Interviewer: What surface of the target does this nanobody cover?

Designer: A mostly helical face of a toxin from Pseudomonadota, with a short stretch of strand alongside. It mixes hydrophobic side chains with glutamates.

Interviewer: Here are the starting sequences, numbered sequentially along each chain rather than by an antibody scheme.

Target: MGEFHLTPAALHDLENIWHYTAQQWGVAQAERYLEALNASFEDLAHAPLLAPACDDIRPGYRRHVVERHAVYYRVEVVTVIVVRVLHERMDTPRHL

Nanobody: EVQLVESGGGLVQAGGSLRLSCVASGITIGNHAMAWYRQPPGNERDWVATIIRQFTFYADSVKGRFTVSRDNAKNTLYLQMNSLEPEDTATYYCWDDRNKIWGQGTLVTVSS

Computed backbone of the complex, before any changes:
């Protein structure tokens, strides 16, 4: 079983996603959306090289799209480190 | 049979603490979303906190005072409530959105 860890910035990203989604569509939708994000983190932990590298944006990072967000992560030995979770419209170097 | 049973409610003075438990049977509470709601007397049921795997989210009114957690070995969801205020008086409910199951509720009364 693989492991993942979120940086403080990624945790903050999740909190922002939660509150925006809950405000717009309610707590039930926020729960489903965050479950989808968590499922993607688990998938990445099991297959860390699943998503393509994005070295042209940040050397050593990989990018995986889930729903309307991009999960940016790196691999430390056997652990996936989720660095940011950004909306696809904000998915640029200026926000990394 | 899938069932959620809350316990740990009671009467407490303002500023006090309580820990609520929600024991699940017939399901494993594992990683999916579980939540606490509360219904103040004469009011609608309000969302309090949600946990997904180990990620936690809180209503503004309880942030910093309440902590949701789970113990998968005991198949139990917890709500640690600190710095309780009279406004926290309510029946507290455990909710599993995946299975659409409410618990029966546990009453918390905070006296001034």
């Amino acid at each position: 079983m693989g492991e993942f860890h979120l940086t403080p910035a990624a945790l903050h990203d999740l909190e922002n996603i939660w509150h925006y989604t809950a405000q717009q569509w309610g707590v039930a939708q926020a729960e489903r959306y965050l479950e989808a994000l968590n499922a993607s983190f688990e998938d990445l932990a099991h297959a860390p090289l699943l998503a393509p590298a994005c070295d042209d944006i940040r050397p050593g990072y990989r990018r995986h799209v889930v729903e309307r967000h991009a999960v940016y992560y790196r691999v430390e030995v056997v652990t996936v480190i989720v660095v940011r979770v950004l909306h696809e419209r904000m998915d640029t170097p200026r926000h990394l | 049979e899938v069932q959620l049973v809350e316990s740990g409610g009671g009467l407490v003075q303002a500023g006090g603490s309580l820990r609520l438990s929600c024991v699940a049977s017939g399901i494993t509470i594992g990683n999916h979303a579980m939540a606490w709601y509360r219904q103040p007397p004469g009011n609608e049921r309000d969302w309090v906190a949600t946990i997904i795997r180990q990620f936690t989210f809180y209503a503004d009114s309880v942030k910093g005072r309440f902590t949701v957690s789970r113990d998968n070995a005991k198949n139990t969801l917890y709500l640690q409530m600190n710095s309780l205020e009279p406004e926290d008086t309510a029946t507290y409910y455990c909710w599993d959105d995946r299975n659409k199951i409410w618990g029966q509720g546990t009453l918390v009364t905070v006296s001034s």

How should we read the results?

Designer: Every structure and binding change here is a model's prediction, not an observation. Mutations are always in the nanobody, and each mutant is compared with the baseline, the best design so far.

Interviewer: What happens with T50L in CDR2 and R98H in CDR3?

Designer: The mutant is far less likely to bind, by the model, and has no reliable pose. T50 lies against target W18 and hydrogen-bonds to target E31, which a leucine side chain cannot do. That may matter, though R98, which only grazes target E35, changes too.

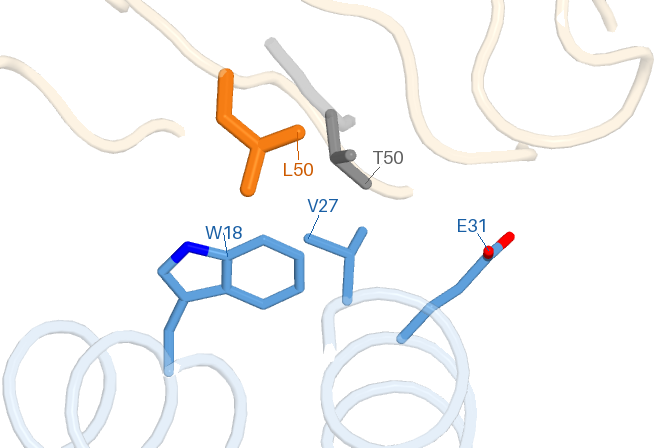
T50L near target W18, V27 and E31, with the old side chain gray, the new one orange and target residues blue. Each close-up shows one of several predicted models, with close polar atoms joined by dashes; some don't hold up in repeat predictions, and the text doesn't count them.

Interviewer: And F57L in CDR2, with R98K?

Designer: They are predicted to diminish binding sharply, leaving the pose uncertain. F57 rests on target E15, W18 and L34. Lysine keeps the charge at 98, so I suspect the loss of the flat ring.

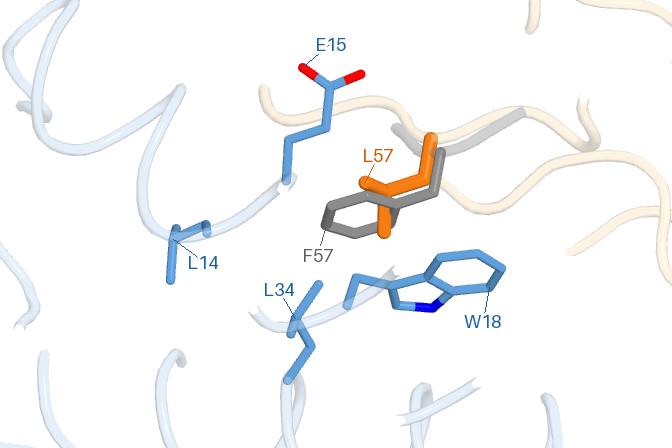
F57L beside target L14, E15, W18 and L34.

Interviewer: What about H32N in CDR1, with I52Q, F55S and F57Y in CDR2?

Designer: Predicted binding falls steeply, with no dependable pose. I52 contacts target E31, L34 and E35, while F55 covers a hydrophobic patch of target F4, L6, L11, L14 and F41. Polar replacements probably suit these surfaces poorly.

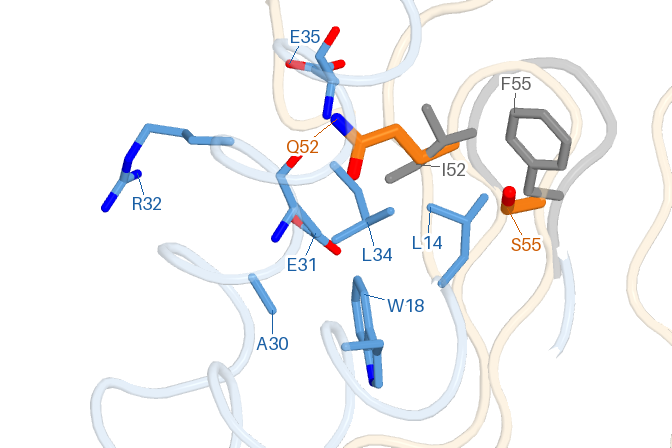
F55S and I52Q, laid onto the baseline pose, near target L14, E31, L34 and E35.

Interviewer: How do N31Q, T50P, R53W and F57V fare?

Designer: By the model, binding becomes much less likely, and the nanobody cannot be placed with confidence. The side chains lost include T50's hydroxyl, F57's ring and R53, which forms a salt bridge with target E42. Their costs cannot be separated.

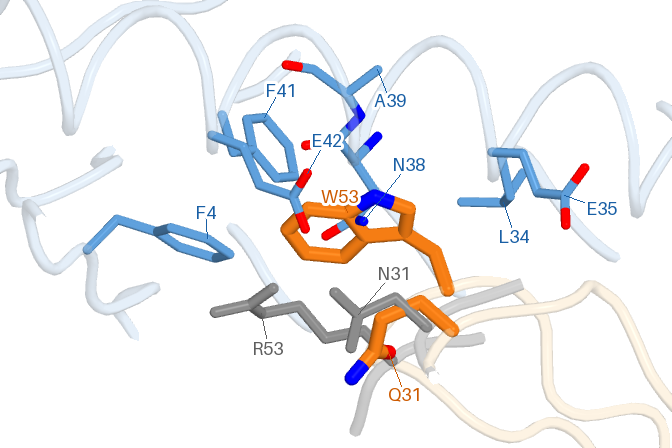
R53W and N31Q, laid onto the baseline pose, near target F4, N38, F41 and E42.

Interviewer: Suppose we take F55Q, F57K, D97R and K100Q.

Designer: That is predicted to diminish binding greatly, again without a settled pose. In CDR3, D97 sits near target E31 and K100 near target R32, both like-charge pairs. Any relief there seems outweighed by making both CDR2 phenylalanines polar.

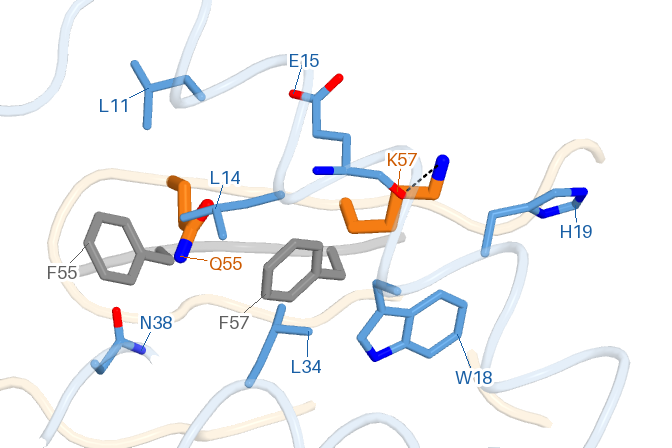
F55Q and F57K near target L11, L14, E15 and W18.

Interviewer: What do A35P in CDR1 and Q54E in CDR2 do?

Designer: They are predicted to boost binding, and this mutant becomes the baseline. Proline's ring settles against target E31, which alanine hardly reaches, while position 54 gives up a faint contact with target F4. Elsewhere, D97 no longer sits close to target E31, and R53 stops packing on target E42 but keeps the salt bridge. A closer fit and less repulsion could both contribute.

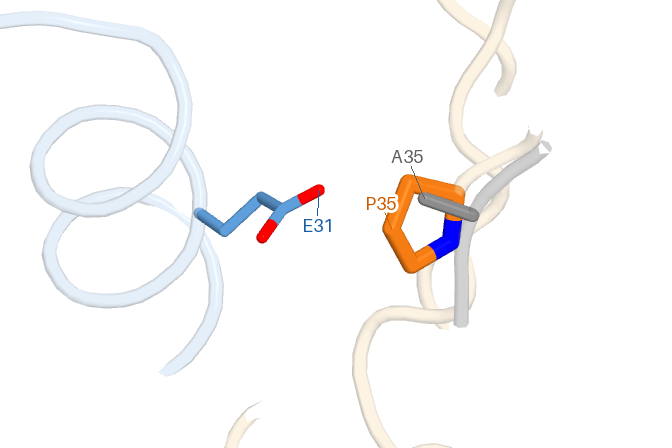
A35P beside target E31.

Interviewer: On that baseline, what about G30R and F55L?

Designer: The mutant is less likely to bind, by the model. Position 30 in CDR1 has no lasting contact either way. Leucine at 55 keeps target L11 and L14 but loses F4, L6, N38 and F41, and the pose shifts. Leaving that part of the patch poorly covered may be the cost.

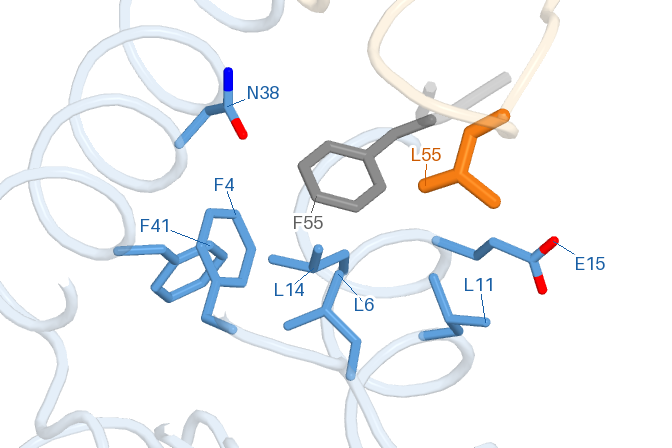
F55L among target F4, L6, L11, L14 and F41.

Interviewer: And N31S, I52V, F57Y and Y58L?

Designer: The prediction is a large drop in binding and no trustworthy pose. N31 in CDR1 hydrogen-bonds to target E42, and shorter serine may not reach. Valine offers target L34 less surface, and tyrosine adds a hydroxyl beside target W18. No single cause stands out.

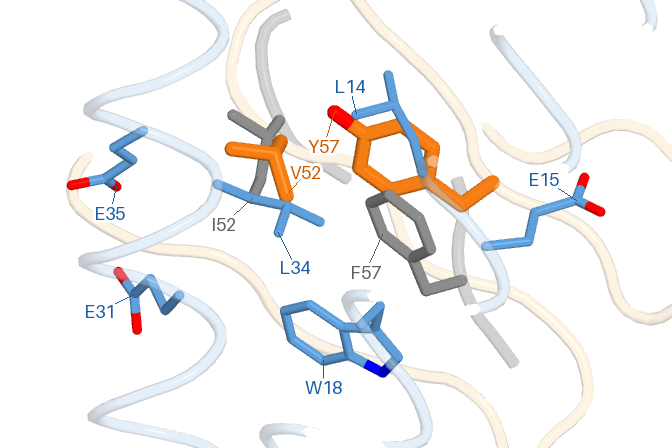
F57Y and I52V near target E15, W18, E31 and L34.

Interviewer: What comes of A33L, R53L, F55L and D97A?

Designer: This mutant is more likely to bind, by the model, and all its mutations carry forward. The pose shifts. L53 gives up arginine's salt bridge with target E42 and lies across target F4, L6, N38 and F41, while L55 covers target L11, L14 and E15. In CDR1, L33 keeps alanine's contacts, including the backbone hydrogen bond to target E35. A97 trades a salt bridge with target R32 for packing on E35, and framework Y37 gains a hydrogen bond to target E31.

Interviewer: Why might F55L work here?

Designer: L53 takes over the surface that L55 vacates, so the leucines plausibly share the phenylalanine's job. That is an inference, since the mutations arrive together.

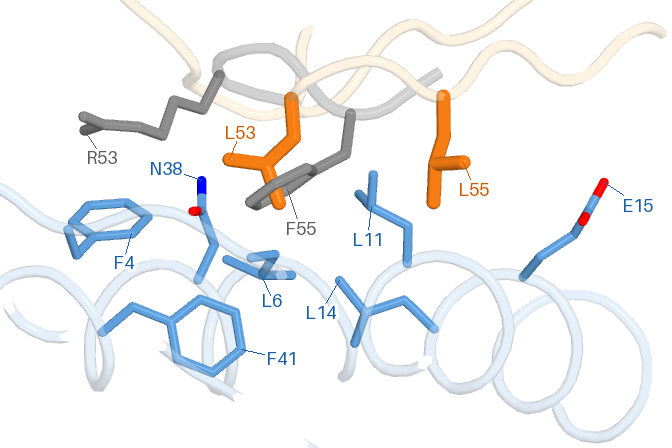
F55L and R53L against target F4, L6, L11, L14 and F41.

Interviewer: From there, what about L33I and F57Q?

Designer: Together they are predicted to diminish binding severely. I33 keeps leucine's contacts and adds target L34. Q57 still touches target W18, and hydrogen-bonds to target E15 and H19 where the ring previously packed. Those bonds may be poor payment for lost aromatic surface, though isoleucine could share the blame.

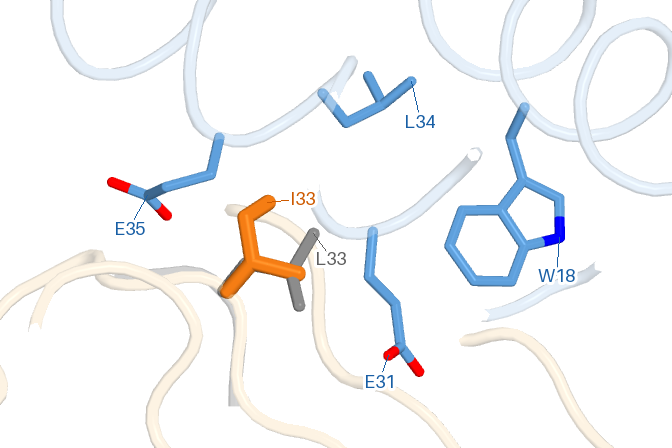
L33I near target W18, E31, L34 and E35.

Interviewer: How about N31Q, T50V, L53M and F57R?

Designer: Binding is far less likely, by the model, and no firm pose emerges. Valine resembles T50 in shape but lacks a hydroxyl for target E31, and arginine puts a charge beside target W18. Either could hurt.

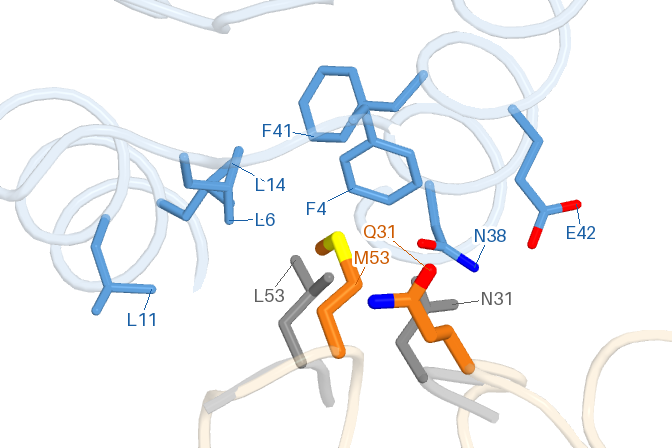
L53M and N31Q near target F4, L6, N38 and F41.

Interviewer: And H32Y, P35Y, I52S and F57N?

Designer: They bring a large predicted loss of binding, in a different pose. Position 35 moves from target E31 to L34, serine at 52 loses target L34 and N38, and N57 hydrogen-bonds to target E15 without covering W18. Bulk at 35 and smaller polar residues in CDR2 may together undo the fit.

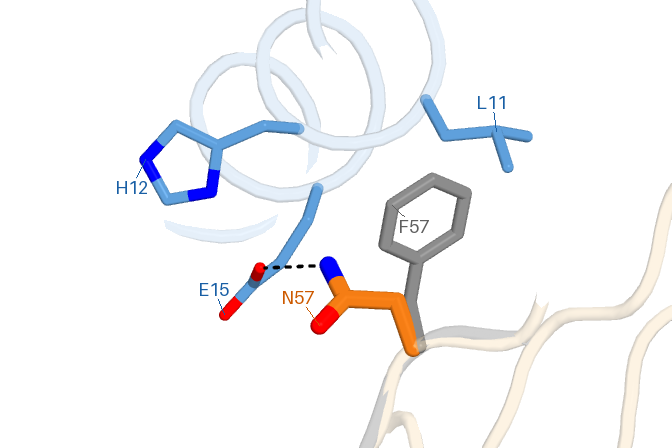
F57N near target L11, H12 and E15, with the baseline nanobody laid onto the new pose.

Interviewer: What do L53M and L55K give?

Designer: A mutant less likely to bind, by the model. M53 picks up target L14 but loses F4. K55 forms a salt bridge with target E15 but lets go of L14. The charge pair apparently does not repay the altered hydrophobic packing.

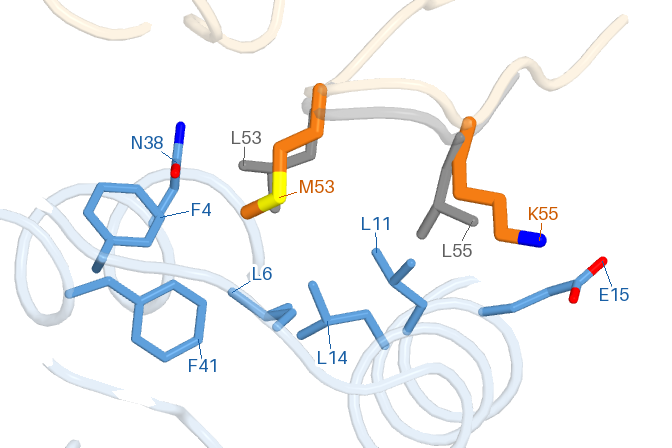
L53M and L55K near target F4, L11, L14 and E15.

Interviewer: What about H32L, L33T, F57D and R98E?

Designer: Predicted binding drops heavily, and the pose is unresolved. In this baseline R98 forms salt bridges with target E35 and E42, so glutamate would swap attraction for repulsion. Aspartate at 57 likewise brings a negative charge toward target E15.

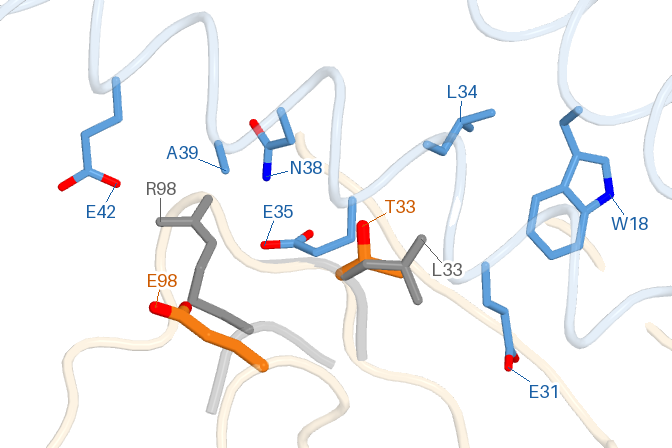
L33T and R98E, laid onto the baseline pose, near target E31, E35 and E42.

Interviewer: And L53S, E54S, F57W and R98V?

Designer: The model makes this mutant much less likely to bind. W57 keeps the ring's contacts and adds target L34, but S53 only brushes the hydrophobic patch and V98 cannot form salt bridges. L33 also loses its backbone bond to target E35. These losses could mask any merit in tryptophan.

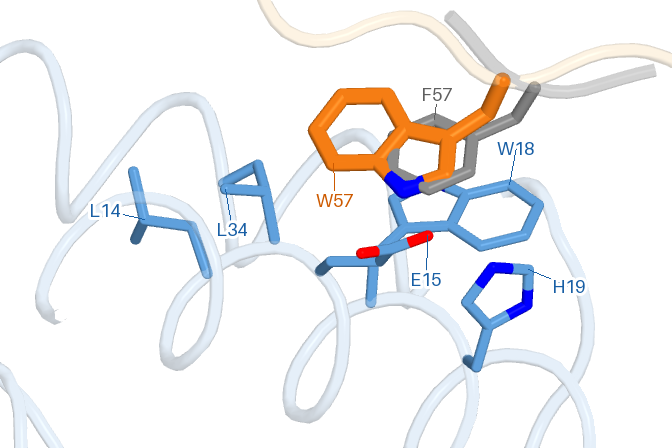
F57W beside target E15, W18, H19 and L34.

Interviewer: What is the outcome for L53R with R98H?

Designer: It is predicted to diminish binding. R53 holds target F4 and L6 but loses N38 and F41, without recovering its old salt bridge. H98 hydrogen-bonds to target E35, probably a weak substitute for arginine's bridges to both glutamates.

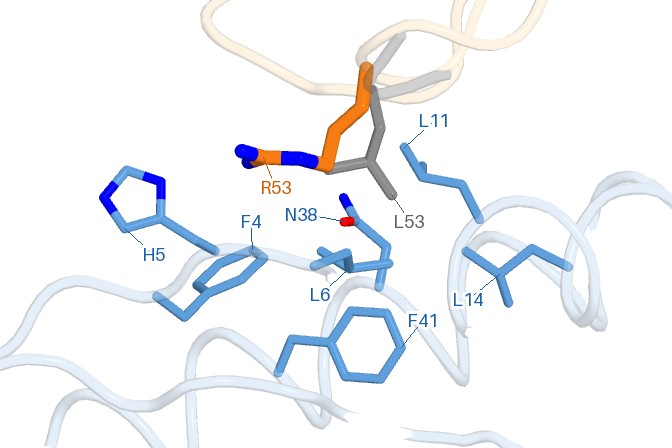
L53R near target F4, L6, N38 and F41.

Interviewer: Which design comes out best overall?

Designer: The one carrying A33L, A35P, R53L, Q54E, F55L and D97A. By the model, it is far more likely to bind than the start, and its predicted interface is confident.

Final nanobody: EVQLVESGGGLVQAGGSLRLSCVASGITIGNHLMPWYRQPPGNERDWVATIILELTFYADSVKGRFTVSRDNAKNTLYLQMNSLEPEDTATYYCWDARNKIWGQGTLVTVSS

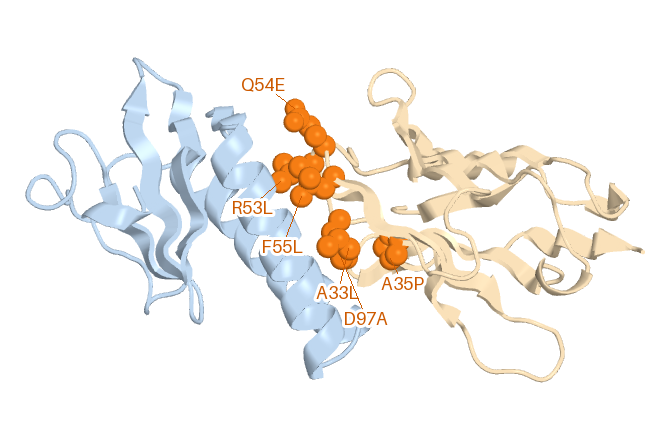
The final complex, target pale blue and nanobody pale orange, with side chains that differ from the start as orange spheres.

Interviewer: So what does this target want from a binder?

Designer: The predictions favor hydrophobic cover from target F4 and L6 across to L11, L14 and F41, supplied by leucines at nanobody 53 and 55, with I52 on target L34. They favor aromatic rings around target W18, from framework W47 and from F57. Every mutant replacing F57 fares far worse, although each carries other mutations too.

The glutamates appear to want specific partners: hydrogen bonds from T50 and Y37 to target E31, with P35 packed alongside, a backbone bond from L33 to target E35, and R98's positive charge for target E35 and E42. The predictions argue against polar or charged residues on the hydrophobic patch, against removing R98's charge, and against shrinking position 55 unless a neighbor covers the surface it leaves.